User: How does this starting nanobody sit on its target, a PH domain-containing protein from Nitrobacteraceae?

Target: MSWDKPFREPIELPDGNTLVSLRDAGAYITQLSPSEHDAKEWQTAMHCLIEAADYGGPVSFARLGVAQALHRHQEKVFDPTRKRSRWRKPGLS

Starting design: QLQLVESGGGLVQAGGSMRLSCAASRNIYYYWMGWHRQAPGKQRELVAKIIGEFTIYADSVKGRFTISRDNTKNTVYLQMNSLKVEDTAVYYCAATELGSSDDYWGQGTQVTVSS

The predicted pose of the binder on its target:
């Protein structure tokens, strides 16, 4: 078992903290709200973490899974500082 | 098909302790394993869950209950200390496979805490 394996590069969280190891990422997931950590993206991330820690899976897949879960709430929207993103309505695009 | 069998429930006086067990029919590495409880007239609520070395507890049981697992026996435990009358409920073992929407449930075991 090696939950102490580090990511190739630390994962930056929105609050400025970082996740350095597989253990850091696993602990982060378990401290999310129930609705958040039950989401499919976070469950996939945990699966990849277990694979990397216990079953020889690639640490890079675990990193990707966590990164994707961190961005699960980001819709594909325009930069909010460009005030033009709201002109795109479903029926007009 | 994952099958879950609870044991260890019963009657206990307030302030006492009790240990619940949940035996799984196969390997539980990729499952959130946990305990839920349902008191009469109330909704079922999460008590504790575990995956790998990571645990989550309901606020009402933190510091009093401990979830643990023994992977060699595919078994999850709930050690309940400092029991209160409000802990009286049917306790259910539950499992959710990572990436799945399906939950597996045990039959439930009654825990009754008398004053």
């Amino acid at each position: 078992m090696s939950w102490d394996k580090p990511f190739r590069e630390p994962i930056e969280l929105p609050d400025g903290n970082t996740l350095v190891s597989l253990r850091d990422a696993g602990a982060y997931i378990t401290q999310l709200s129930p609705s958040e950590h039950d989401a499919k993206e976070w469950q996939t991330a945990m699966h990849c973490l277990i694979e990397a820690a216990d079953y020889g899976g690639p640490v890079s897949f675990a990193r990707l899974g966590v990164a994707q879960a961190l961005h699960r709430h980001q819709e594909k929207v325009f930069d909010p500082t460009r005030k033009r993103s709201r002109w795109r309505k479903p029926g007009l695009s | 098909q994952l099958q879950l069998v609870e044991s260890g429930g019963g009657l206990v006086q307030a302030g006492g302790s009790m240990r619940l067990s949940c035996a799984a029919s196969r390997n539980i590495y990729y499952y959130w394993m946990g305990w839920h409880r349902q008191a009469p007239g109330k909704q079922r609520e999460l008590v504790a869950k575990i995956i790998g070395e990571f645990t989550i507890y309901a606020d009402s049981v933190k510091g009093r209950f401990t979830i643990s697992r023994d992977n060699t026996k595919n078994t999850v435990y709930l050690q309940m200390n400092s029991l209160k009358v409000e802990d009286t409920a049917v306790y259910y073992c539950a499992a959710t496979e990572l990436g799945s929407s399906d939950d597996y449930w045990g039959q439930g075991t009654q825990v009754t805490v008398s004053s």

Expert: All structures and binding effects here are computed, not measured. Numbering runs sequentially along each chain.

The nanobody meets a mostly helical surface. In its CDR1 loop, Tyr29 and Tyr30 lie against target Tyr55. In CDR2, Ile51 and Phe54 make packing contacts, while Lys49 and Glu53 form salt bridges with target Asp38 and Arg23, respectively. CDR3 brings Leu98 and Gly99 up to target Gln43.

User: What does Leu98→Phe do in the binder?

Expert: Leu98 rests against target Gln43, Met46 and His47. The variant is inferior to the start by the score. It cannot be placed reliably on the target, perhaps because the rigid ring needs more room than leucine.

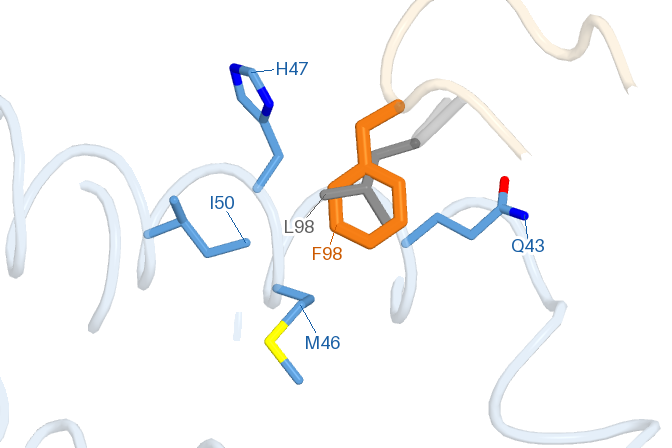
Leu98→Phe, with the old side chain gray, the new one orange, and target Gln43, Met46, His47 and Ile50 blue. The close-ups each come from a single predicted structure, whose polar contacts are dashed; only those that persist from model to model count as bonds in the text.

User: What about Ile51→Phe together with Ile56→Ala?

Expert: In CDR2, Ile51 touches target Met46 and Ile50, and Ile56 touches target Thr30. The pair scores about level with the start and is not kept. Phe51 retains both partners, and Ala56 meets target Thr30 and Gln31. CDR1 contacts rearrange, with binder Tyr30 moving its hydrogen bond from target Glu51 to Tyr55. The substitutions could each be neutral, or they could cancel.

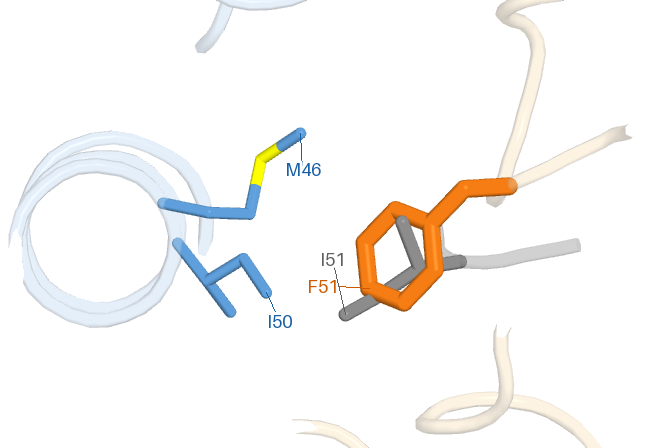
Ile51→Phe beside target Met46 and Ile50.

User: And Tyr29→Trp with Trp32→Leu?

Expert: In CDR1, Tyr29 leans on target Tyr55, while Trp32 only grazes target Thr30, His37 and Gln43. Together the substitutions are predicted to destabilize the complex. No dependable arrangement emerges, so either the enlarged ring at 29 or the missing one at 32 could be responsible.

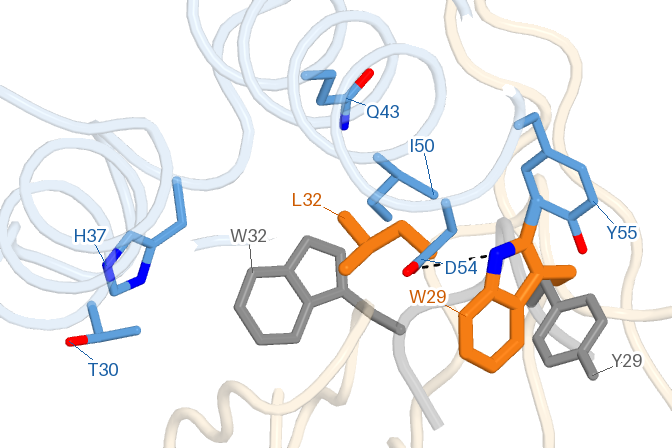
Tyr29→Trp and Trp32→Leu among target Thr30, His37, Gln43, Ile50, Asp54 and Tyr55.

User: How does Ile51→Phe fare alone?

Expert: Ile51 sits on the hydrophobic target pair Met46 and Ile50. This substitution is predicted to diminish binding, and the binder's placement becomes uncertain. The ring may crowd that patch, a cost that Ala56 perhaps offsets in the double variant.

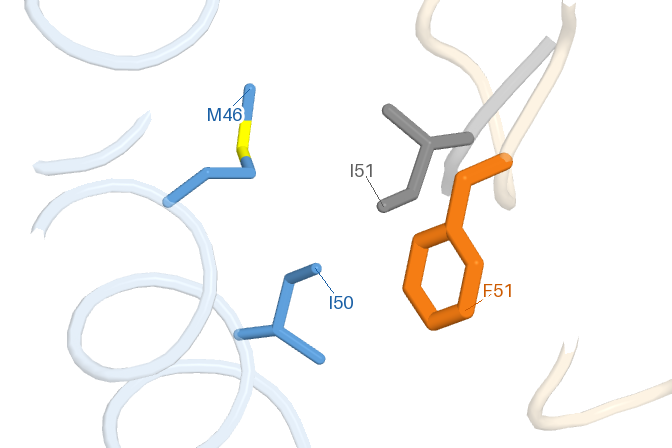
Ile51→Phe with target Met46 and Ile50.

User: What happens with Gly99→Tyr?

Expert: The backbone of Gly99 hydrogen-bonds to target Gln43. By the score, tyrosine is inferior, and the variant has no well-defined position on the target. CDR3 may need glycine's small size or backbone freedom to approach the helix.

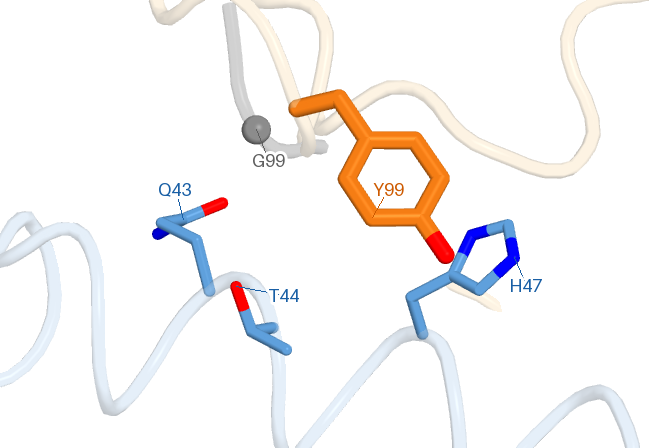
Gly99→Tyr near target Gln43, Thr44 and His47.

User: And Phe54→Met?

Expert: Phe54 spreads across target Trp3, Arg23, Gly26, Ala27 and Thr30. Predicted binding is essentially unchanged, so the start remains the best design so far. Met54 reaches the same residues, though binder Lys49 loses its hydrogen bond to target His37 and binder Leu98 leaves target Gln43. A flexible hydrophobic chain apparently can stand in for the ring.

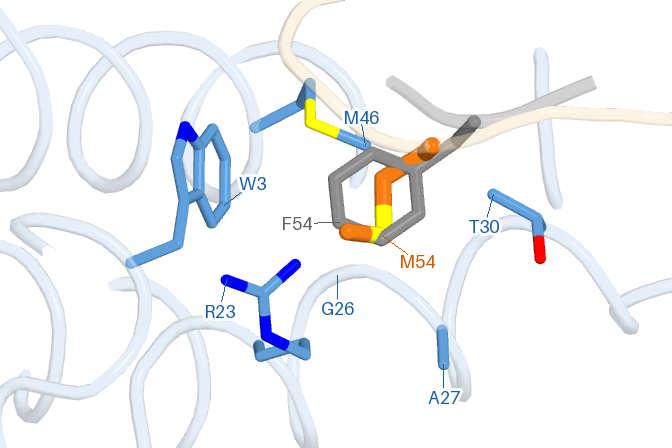
Phe54→Met against target Trp3, Arg23, Gly26, Ala27, Thr30 and Met46.

User: What does Leu98→Glu do?

Expert: It puts a charge where leucine meets target Gln43, Met46 and His47. This is predicted to destabilize the complex. The new contacts are unclear, but taking a carboxylate out of water to sit beside methionine is probably costly.

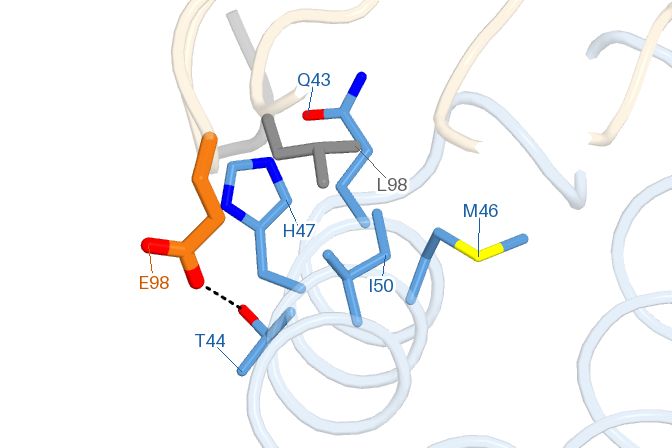
Leu98→Glu near target Gln43, Thr44, Met46, His47 and Ile50.

User: What about Ile56→Ala by itself?

Expert: Ile56 lies against target Thr30. The variant is superior by the score and becomes the best design so far. Ala56 only brushes target Thr30 and Gln31, but the binder shifts. Its Trp32 settles onto target His37 and Met46, and its Thr55 gains a backbone hydrogen bond with target Gln31, while its Tyr30 loses packing against target Glu51. Trimming one side chain seems to let others fit more closely.

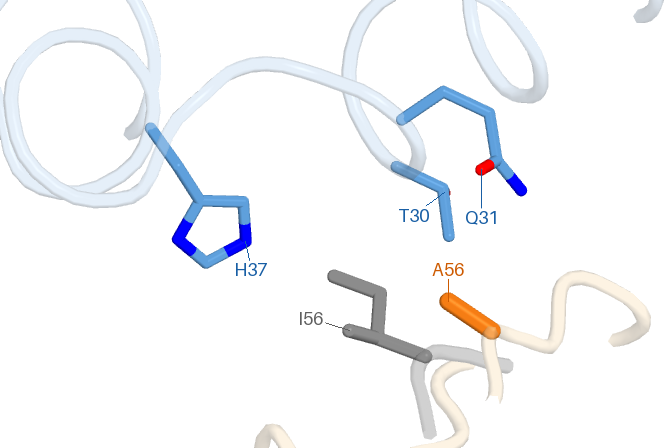
Ile56→Ala beside target Thr30, Gln31 and His37.

User: With Ala56 carried forward, what do Tyr29→Arg and Trp32→Asn do?

Expert: Tyr29 now contacts target Ile50, Asp54 and Tyr55, hydrogen-bonding to the aspartate, and Trp32 covers target Thr30, His37 and Met46. The pair is predicted to diminish binding sharply, with no trustworthy model of the complex. Lost aromatic packing is a plausible cause, though the two effects cannot be separated.

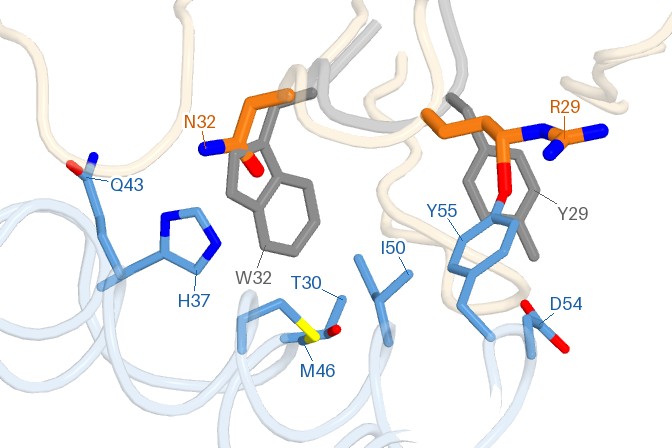
Tyr29→Arg and Trp32→Asn among target Thr30, His37, Met46, Ile50, Asp54 and Tyr55.

User: How about Tyr30→Thr?

Expert: Tyr30 lies against target His47, Ile50 and Tyr55 and hydrogen-bonds to target Glu51. The variant is inferior by the score. Thr30 merely skims target Ile50, probably being too short for the rest, and binder Glu53 leaves target Trp3. New contacts from binder Leu46 to target Pro34, and from binder Lys49 to target Leu32 and His37, do not make up the difference.

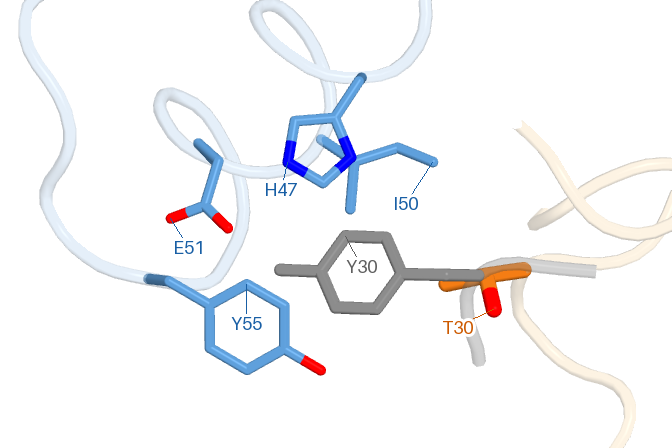
Tyr30→Thr with target His47, Ile50, Glu51 and Tyr55.

User: And Tyr30→His?

Expert: A smaller ring replaces the one spanning target His47, Ile50, Glu51 and Tyr55. It is predicted to destabilize the complex. His30 keeps the hydrogen bond to target Glu51 and the contact with Tyr55 but loses His47 and Ile50, and binder Glu53 again leaves target Trp3. The hydrogen bond seems insufficient without tyrosine's broader packing.

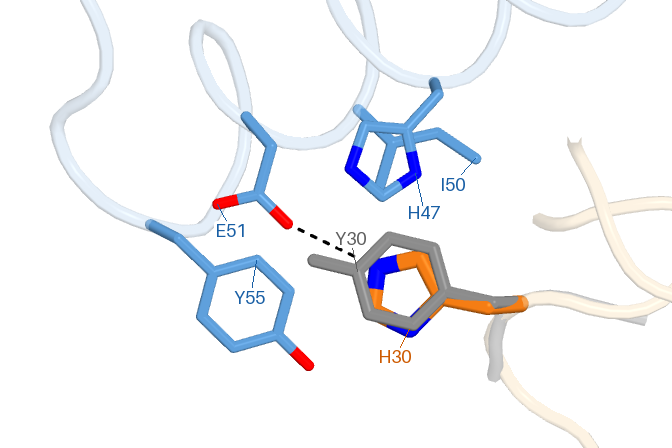
Tyr30→His with target His47, Ile50, Glu51 and Tyr55.

User: What comes of Gly52→Arg with Ser100→Ile?

Expert: Neither Gly52 in CDR2 nor Ser100 in CDR3 touches the target consistently. The pair is predicted to boost binding greatly, and both join Ala56 in the best design so far. Arg52 lies along target Trp3 and Ile50 and forms a salt bridge with target Asp54, while Ile100 makes no lasting contact. Arginine's long stem and charged tip seem suited to that mixed surface, but this variant cannot divide the credit.

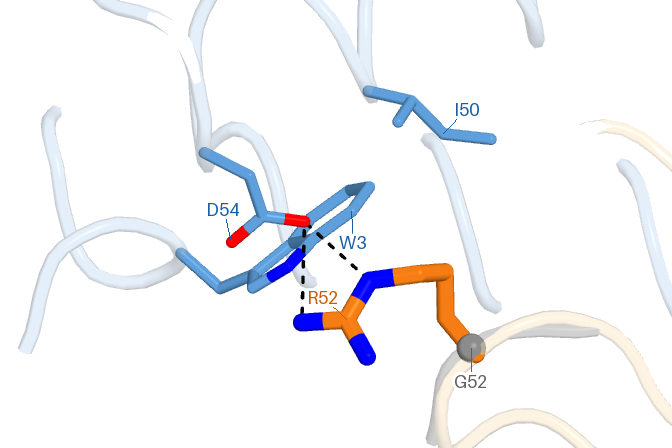
Gly52→Arg beside target Trp3, Ile50 and Asp54.

User: What about Glu53→Asn?

Expert: Glu53 touches target Trp3 and pairs with the charge of target Arg23. By the score, asparagine is inferior. It holds neither contact, presumably because it is shorter and, being neutral, cannot form the salt bridge.

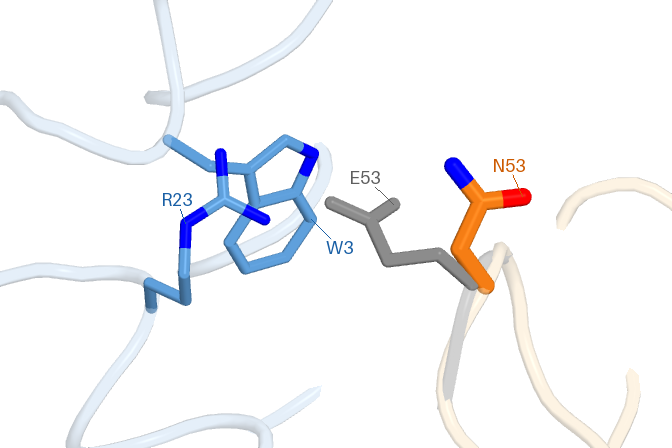
Glu53→Asn near target Trp3 and Arg23.

User: And Ala56→Val with Leu98→Phe?

Expert: Ala56 lightly touches target Thr30 and Gln31, and Leu98 meets target Gln43, Met46 and His47. The combination is predicted to destabilize the complex severely, and its geometry is unresolved. Phe98 is already unfavorable alone in the starting design, and valine may bring back crowding at 56, though its share is unknown.

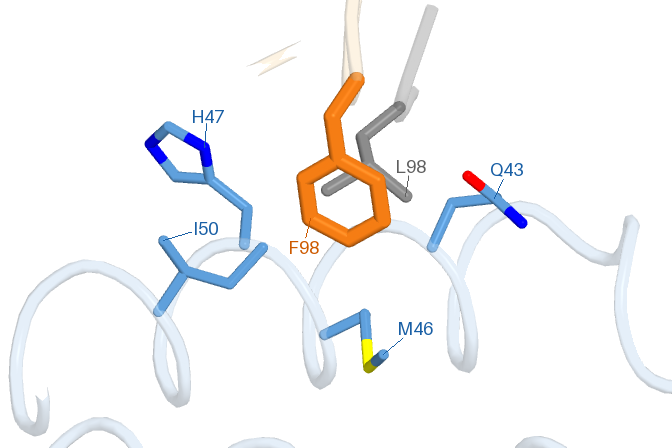
Leu98→Phe against target Gln43, Met46, His47 and Ile50.

User: How does Leu98→Val compare?

Expert: It shortens the side chain facing target Gln43, Met46 and His47. The score hardly moves, and leucine stays. Val98 keeps target Met46 and His47, while binder Trp32 loses a hydrogen bond to target His37 and binder Glu53 slips off target Trp3. Taken with phenylalanine and glutamate, this suggests that the site prefers a modest aliphatic group.

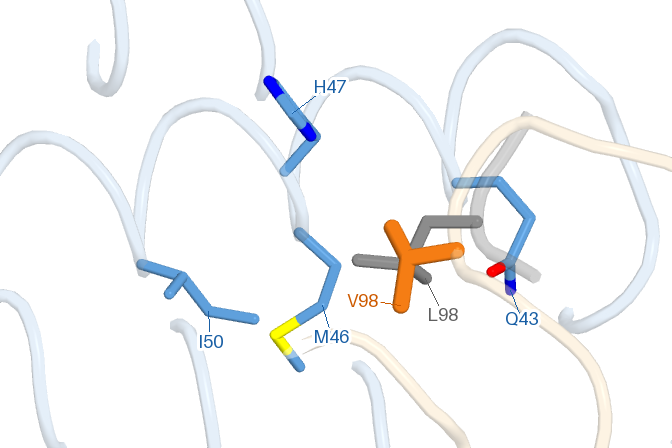
Leu98→Val against target Gln43, Met46, His47 and Ile50.

User: What does Tyr30→Gly do?

Expert: It removes the side chain that reaches target His47, Ile50, Glu51 and Tyr55. This variant is far inferior by the score. Gly30 has no persistent partner, and binder Trp32 loses its hydrogen bond to target His37. As with threonine and histidine, lost packing is the likely cause, perhaps compounded by a looser loop.

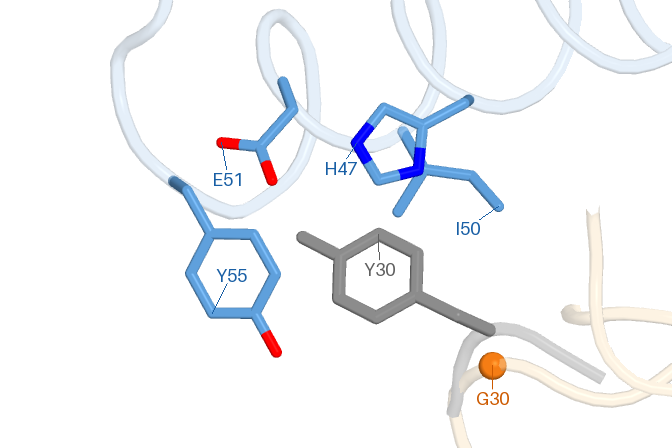
Tyr30→Gly with target His47, Ile50, Glu51 and Tyr55.

User: And Lys49→Ala?

Expert: Lys49, in CDR2, hydrogen-bonds to target His37. Alanine is predicted to diminish binding greatly. Where the variant sits is uncertain, but lysine's long reach and charged tip may help anchor this side of the interface.

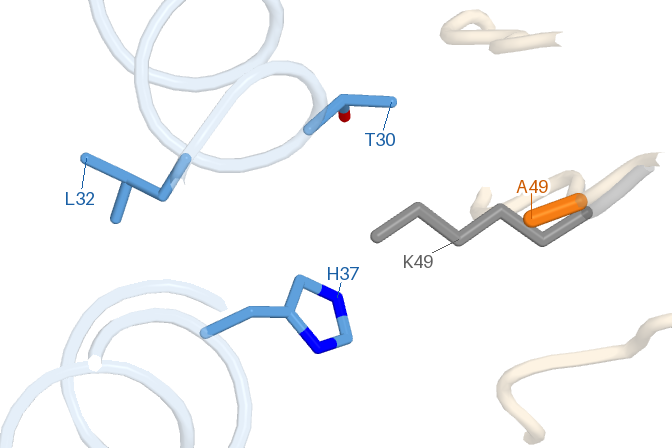
Lys49→Ala, overlaid on the earlier design's pose, near target Thr30, Leu32 and His37.

User: What about Arg52→Leu?

Expert: Arg52 contacts target Trp3 and Ile50 and pairs with target Asp54. The substitution is predicted to destabilize the complex. Leu52 keeps the packing but not the salt bridge, and binder Ile51 loses touch with target Ile50. Since binder Ile100 is unchanged, this suggests that arginine itself contributes, probably through its charge.

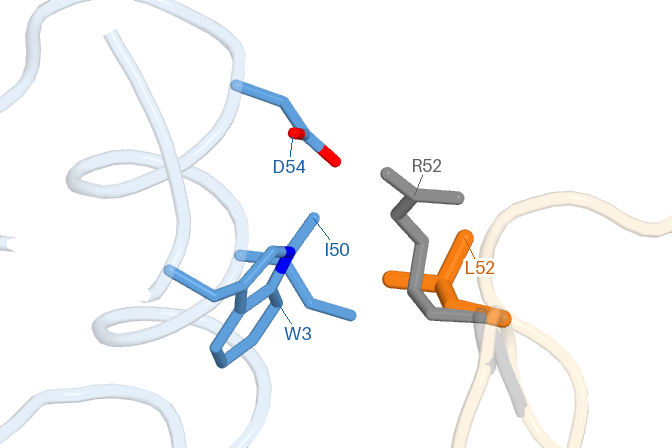
Arg52→Leu beside target Trp3, Ile50 and Asp54.

User: How does Tyr29→Ser fare?

Expert: Tyr29 rests on target Ile50, Asp54 and Tyr55, with a hydrogen bond to the aspartate. Serine is predicted to stabilize the complex and is kept. Ser29 hydrogen-bonds to target Tyr55 and gives up the packing, so the contacts alone do not explain the gain. It may leave more room for binder Arg52, which also reaches target Ile50 and Asp54.

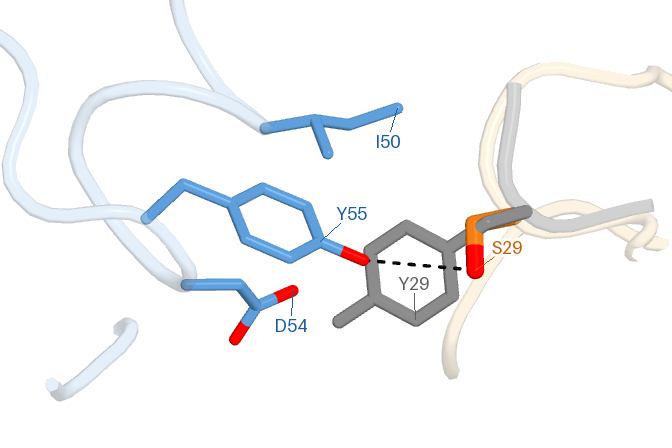
Tyr29→Ser near target Ile50, Asp54 and Tyr55.

User: Which design ranks highest overall?

Expert: The one carrying Tyr29→Ser, Gly52→Arg, Ile56→Ala and Ser100→Ile. It is far superior to the start by the score, and its interface is modelled with confidence.

Its sequence: QLQLVESGGGLVQAGGSMRLSCAASRNISYYWMGWHRQAPGKQRELVAKIIREFTAYADSVKGRFTISRDNTKNTVYLQMNSLKVEDTAVYYCAATELGISDDYWGQGTQVTVSS

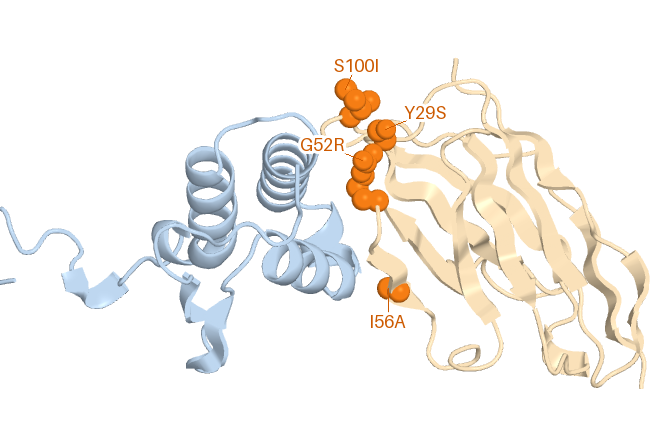
The whole final complex, with the target pale blue, the binder pale orange, and side chains that differ from the start as orange spheres.

User: What does this target want from a binder?

Expert: The predictions favor well-fitted packing along the target helix bearing Met46, His47 and Ile50. On the binder, that means tyrosine at 30, which also hydrogen-bonds to target Glu51, isoleucine at 51, and leucine or valine at 98. Phenylalanine or methionine at 54 covers the neighboring patch around target Gly26 and Ala27. Binder Trp32 adds packing, though it is never changed alone.

Around this core, they favor long charged side chains: binder Lys49 toward target His37, binder Arg52 toward target Asp54, and binder Glu53 toward target Arg23. Small residues are preferred elsewhere on the binder, with serine at 29, alanine at 56 and glycine at 99. The value of Ile100 remains unknown.

They argue against shrinking Tyr30, removing the charged side chains at 49, 52 or 53, placing glutamate at 98, or adding aromatic bulk at 51, 98 or 99.